# A minibinder along a strand of a DUF4288 protein

The starting design is a 63-residue minibinder whose fourth strand pairs with a strand of the target, a bacterial DUF4288 domain-containing protein. All structures and binding outcomes here are computed predictions, not measurements.

Target: MNSYSVRCIFEVPKEHSNKSAFLYEERITIWRAKDIDEAIDKAAEEAEIYADSNSLSYTGLAQAYWMFTKTDLDGVEVFSLMRESGLKTDDYLDAFFSTGNERQKGMDLPEPL

Starting design: GKYYYELIEVETDDNYDVYIFDEGDYIKIIAENKETGNLEIFRILKKILELFGYFRIKVFEPR

Binder residues I41, R43 and L45 form backbone hydrogen bonds with target M82, S80 and V78. Binder F42, I44 and F55 gather around target F79, while the binder's helix rests K47, I48 and L51 on target L73, V78 and T71. Below, residues belong to the binder unless marked as the target's.

## The binder's tail and fifth strand

R63->N changes the terminal residue, which has no lasting contact with the target. Relative to the starting design, this variant is predicted to bind about the same, and it is not kept. N63 also finds no steady partner. The pose shifts, bringing L51 onto target T69 and breaking the salt bridge from K47 to target D72, apparently at little net cost.

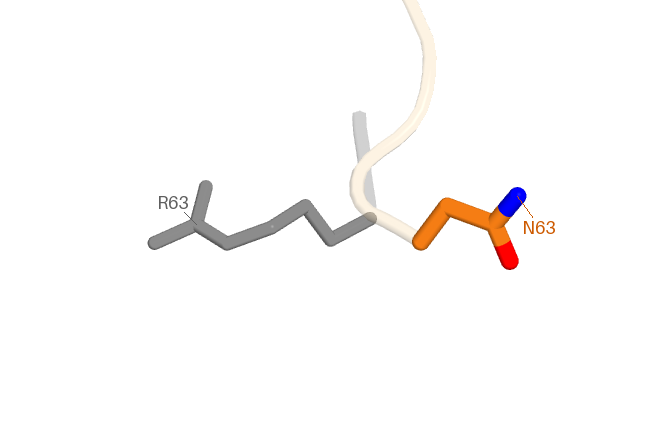
R63->N, with the old side chain gray and the new one orange; target residues, blue in close-ups, are too distant to appear here. These views use one predicted model apiece and draw its polar contacts as dashes; only those that persist from model to model count as bonds in the text.

F55->H replaces a ring that lies against target F79 and L113. The model predicts that binding falls sharply, so F55 stays. The variant cannot be placed reliably, leaving its contacts unknown. Histidine is smaller and more polar than phenylalanine, and plausibly suits this greasy patch poorly.

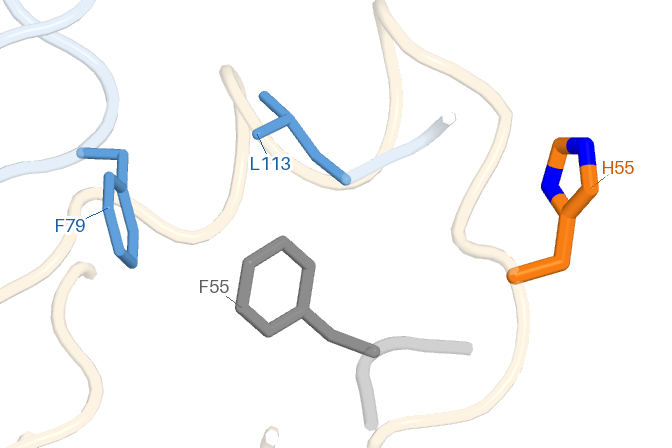
F55->H laid onto the earlier design's pose, beside target F79 and L113.

## The paired strand and neighboring helix

L45->Y alters a strand residue whose side chain touches target L73 and V78. Predicted affinity goes up, and this becomes the best design so far. Y45 keeps the backbone bond and packing with target V78, and now both lies against and hydrogen-bonds to target E77. A broad ring with a polar tip seems to suit this mixed surface. Elsewhere, E40 gains a salt bridge to target R83, which may also help, although Y26 and K47 each lose a polar contact.

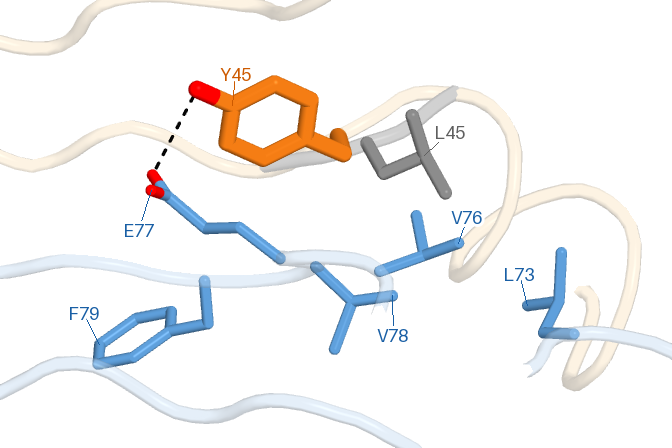
L45->Y among target L73, V76, E77, V78 and F79.

R43->A removes a side chain that, in the Y45 design, forms salt bridges with target E25 and E77 and touches and hydrogen-bonds to target S80. Introducing it is expected to raise binding, and the swap is carried forward. A43 retains only the backbone bond to target S80, but L39 gains one to target E84. The small side chain may let the strands pair over a longer stretch, which could be worth more than salt bridges that compete with water.

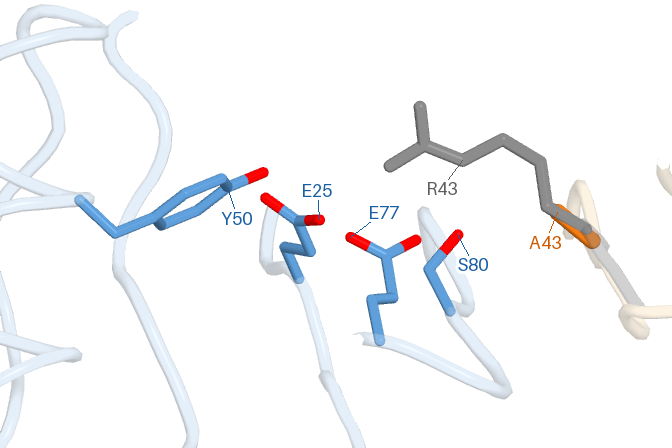
R43->A with target E25, Y50, E77 and S80.

I48->W enlarges a helix residue that rests on target V78. The predicted consequence for complex formation is a large loss, and I48 stays. W48 reaches target I30 as well as V78, while F52 loses contact with target M67. The bulky indole may disturb how the helix sits, despite touching more of the target.

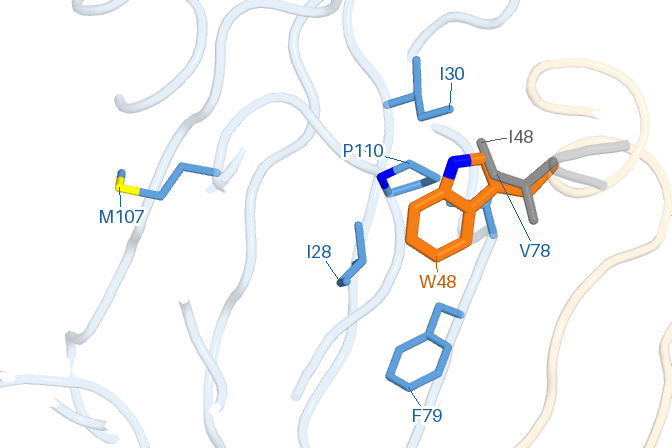
I48->W near target I28, I30, V78 and F79.

E40->Q neutralizes a strand residue that lies against target R83 and forms a salt bridge with it. Relative to the best design so far, the variant is predicted to bind much worse and is set aside. Q40 still touches target R83, with a hydrogen bond replacing the salt bridge. Y45 also loses its hold on target E77, and K47 leaves target V78, so the cost may come from both the missing charge and changes farther along the interface.

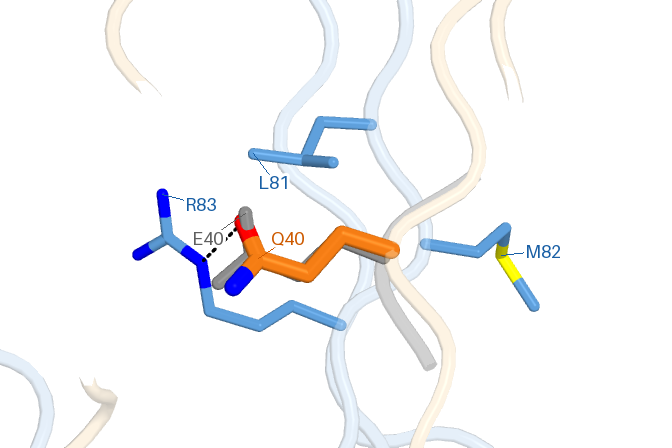
E40->Q beside target L81, M82 and R83.

N38->H puts a ring near the start of the paired strand, where asparagine touches target E84. According to the model, this likely diminishes binding greatly, and N38 stays. No trustworthy pose emerges, so contacts cannot explain the drop.

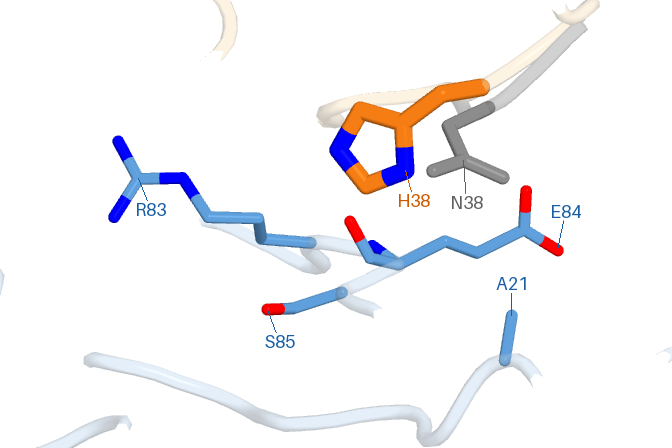
N38->H laid onto the earlier design's pose, with target A21, R83, E84 and S85.

E40->Q + F42->Y changes both the partner of target R83 and the ring lying on target F79 and L81. Computed affinity rises, and both swaps join Y45 and A43 in the best design so far. Q40 hydrogen-bonds to target R83 and touches target L81 and R83, Y42 keeps the old ring's partners, and Y45 holds on to target E77. Since E40->Q alone fares badly on the same parent, Y42 appears to more than compensate for it. The new hydroxyl shows no bond that explains this, and its value alongside E40 is untested.

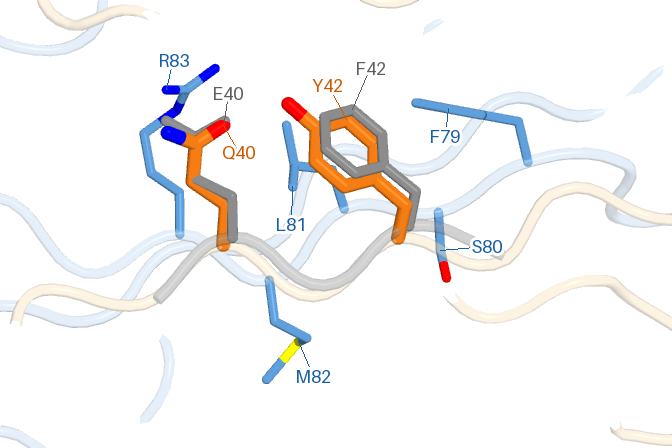
E40->Q + F42->Y along target F79, S80, L81, M82 and R83.

## The helix and the interface margins

I48->W + K58->T combines a swap at the helix contact with target V78 and one at a fifth-strand position with no stable target partner. Introducing the pair is predicted to lower binding steeply, and neither is kept. W48 touches target I30, M67 and V78, while T58 remains unengaged. L39 loses its packing against target E84, and Q40 its packing against target L81, suggesting that bulk on the helix unsettles the paired strand.

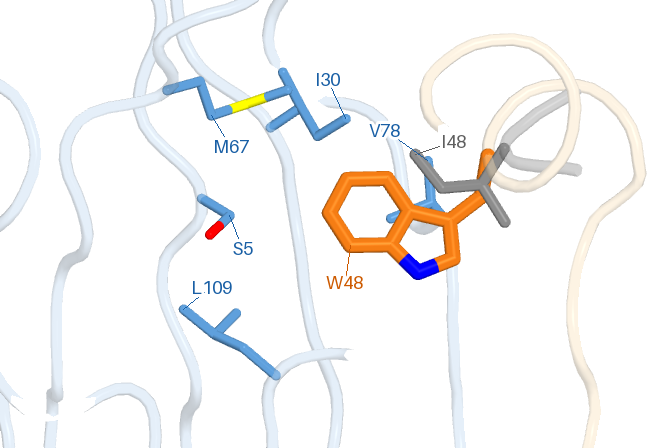
I48->W in the variant with K58->T, near target I30, M67, V78 and L109.

N38->L + I48->W replaces an asparagine that now hydrogen-bonds to target N18 and touches target E84, along with the isoleucine on target V78. Against the best design so far, this variant has weaker predicted binding and is dropped. L38 still touches target E84 but cannot make the side-chain hydrogen bond. W48 again meets target I30, M67 and V78, and Q40 again leaves target L81, consistent with a poorly accommodated indole.

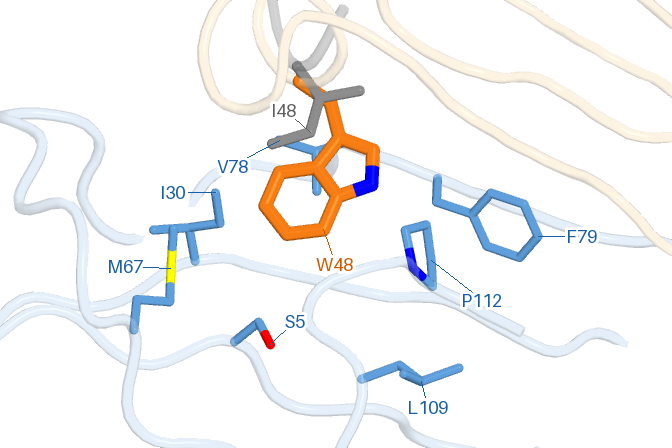
I48->W in the variant with N38->L, near target I30, M67, V78 and F79.

I48->W now comes alone, replacing the isoleucine on target V78 in the design carrying Q40 and Y42. The model predicts much weaker binding, so I48 remains. The indole has the same partners as in the two double swaps, and L39 no longer rests against target E84. Tryptophan is thus enough for a large predicted loss, probably because this spot fits a compact side chain.

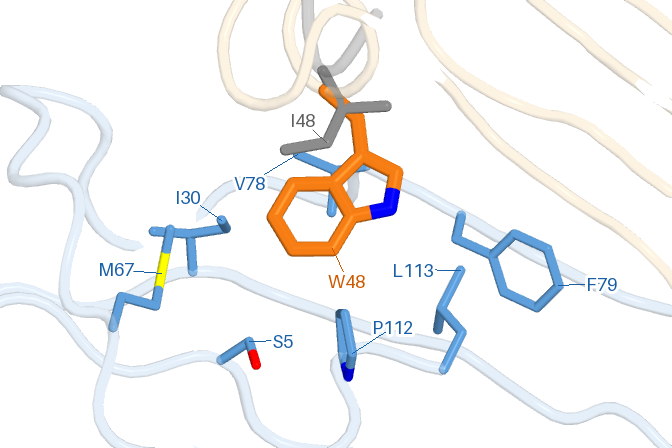
I48->W alone, with target I30, M67, V78, F79 and L113.

N38->L + K58->T changes the residue contacting target N18 and E84, together with the unengaged lysine. These swaps are expected to leave binding about as it is, and they are not adopted. L38 keeps the contact with target E84 but loses the bond to target N18, T58 finds no partner, and F60 gains contact with target F96. The pair seems tolerated, which supports W48 as the main liability in the earlier combinations.

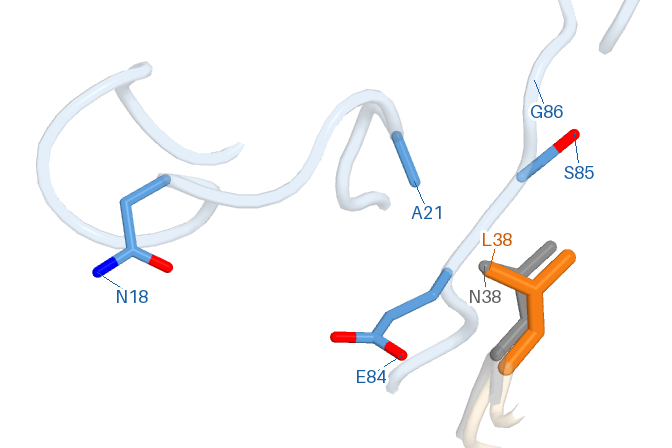
N38->L in the variant with K58->T, beside target N18, A21, E84, S85 and G86.

## The strands and their flanking loop

A43->R + F55->V restores arginine where alanine makes only a backbone bond to target S80, and shrinks a side chain lying on target F79. The modelled result is a large loss of binding, and the pair is discarded. R43 regains salt bridges to target E25 and E77, but V55 has no steady contact. L39 loses its packing on target E84, and Q40 its hydrogen bond to target R83. Both thinner hydrophobic cover and a disturbed strand may contribute; this variant cannot separate them.

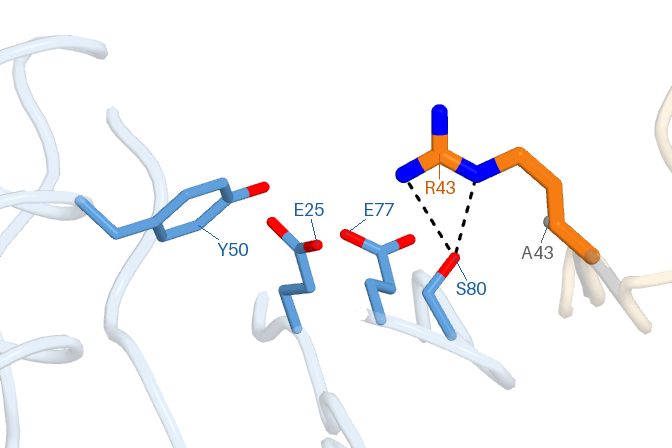
A43->R in the variant with F55->V, with target E25, Y50, E77 and S80.

G37->N + P62->E replaces a glycine that grazes target N18 and E84 and a loop proline seated on target A95 and F96. Compared with the best design so far, the variant is expected to bind far worse, and neither swap is kept. N37 has no lasting partner, and E62 only brushes target E84. The same L39 and Q40 contacts disappear as in the preceding variant. Losing glycine's flexibility or trading proline's nonpolar contact for a charge could each be responsible.

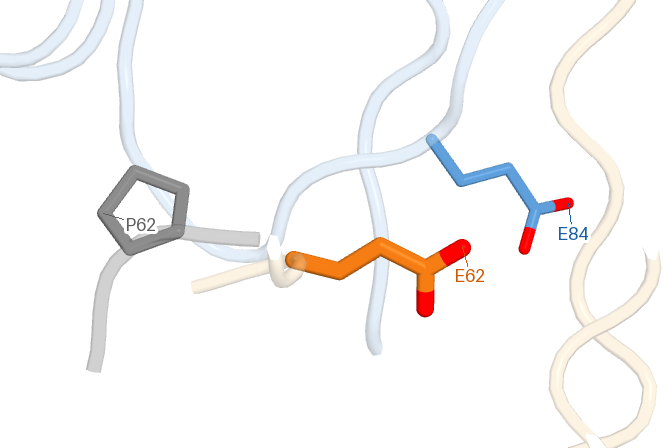
P62->E near target E84, with the old binder laid onto the new pose.

Y45->A removes the ring that touches target E77 and V78 and hydrogen-bonds to the former. Predicted affinity drops sharply, and Y45 stays. A45 preserves the backbone bond and some packing with target V78, but contact with target E77 is gone, and K47 leaves target V78. Backbone pairing here seems to need the support of a sizeable side chain.

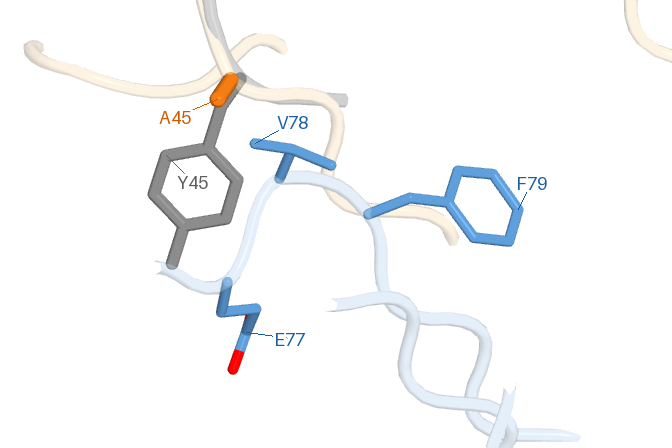
Y45->A beside target E77, V78 and F79.

A43->R, on its own, lengthens the residue whose only contact is its backbone bond to target S80. Introducing it is predicted to lower binding greatly, so A43 stays. R43 forms a salt bridge with target E77 and another hydrogen bond to target S80, yet L39 loses both its hydrogen bonding and its packing with target E84. This mirrors R43->A and strengthens the inference that arginine here costs strand pairing farther along.

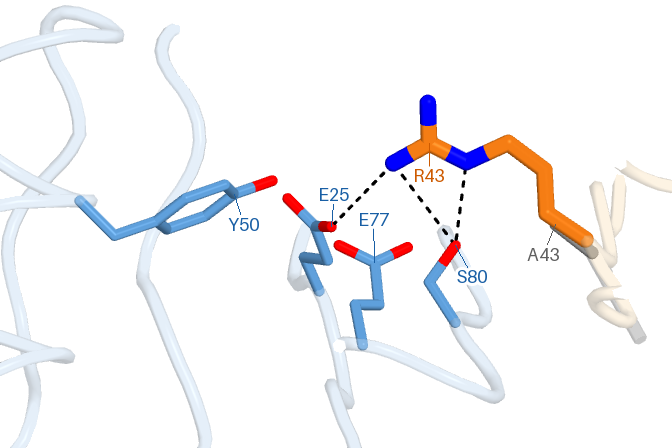
A43->R alone, with target E25, Y50, E77 and S80.

## The whole interface

The best design overall carries E40->Q + F42->Y + R43->A + L45->Y. It is predicted to bind far better than the starting design, with a confidently modelled interface.

Final design: GKYYYELIEVETDDNYDVYIFDEGDYIKIIAENKETGNLQIYAIYKKILELFGYFRIKVFEPR

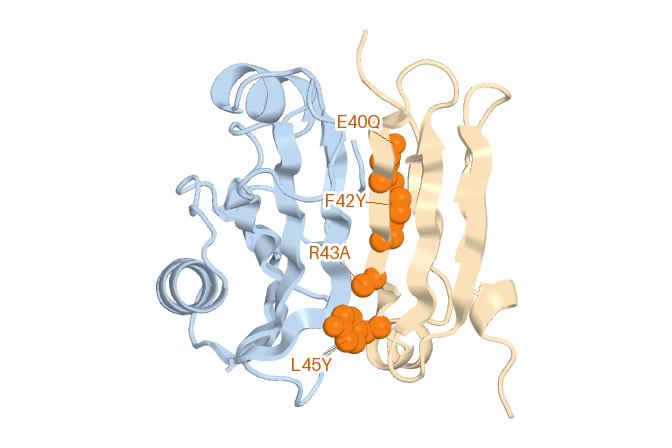
The final complex, with the target pale blue, the binder pale orange and the side chains of Q40, Y42, A43 and Y45 as orange spheres.

The predictions favor a binder strand whose positions 39, 41, 43 and 45 pair with the backbone of target E84, M82, S80 and V78. They prefer a small alanine at 43 and a tyrosine at 45 that reaches target E77. Glutamine at 40, facing target R83, is favored only together with tyrosine at 42, which covers target F79 and L81.

Around that strand, they favor a compact hydrophobic residue at 48 against target V78 and phenylalanine at 55 against target F79. G37 and P62 are worth retaining, though they were changed only together. The choices to avoid are arginine at 43, alanine at 45, tryptophan at 48, and histidine at 38 or 55. Extra side-chain contacts appear to be a poor trade when they loosen the paired strand.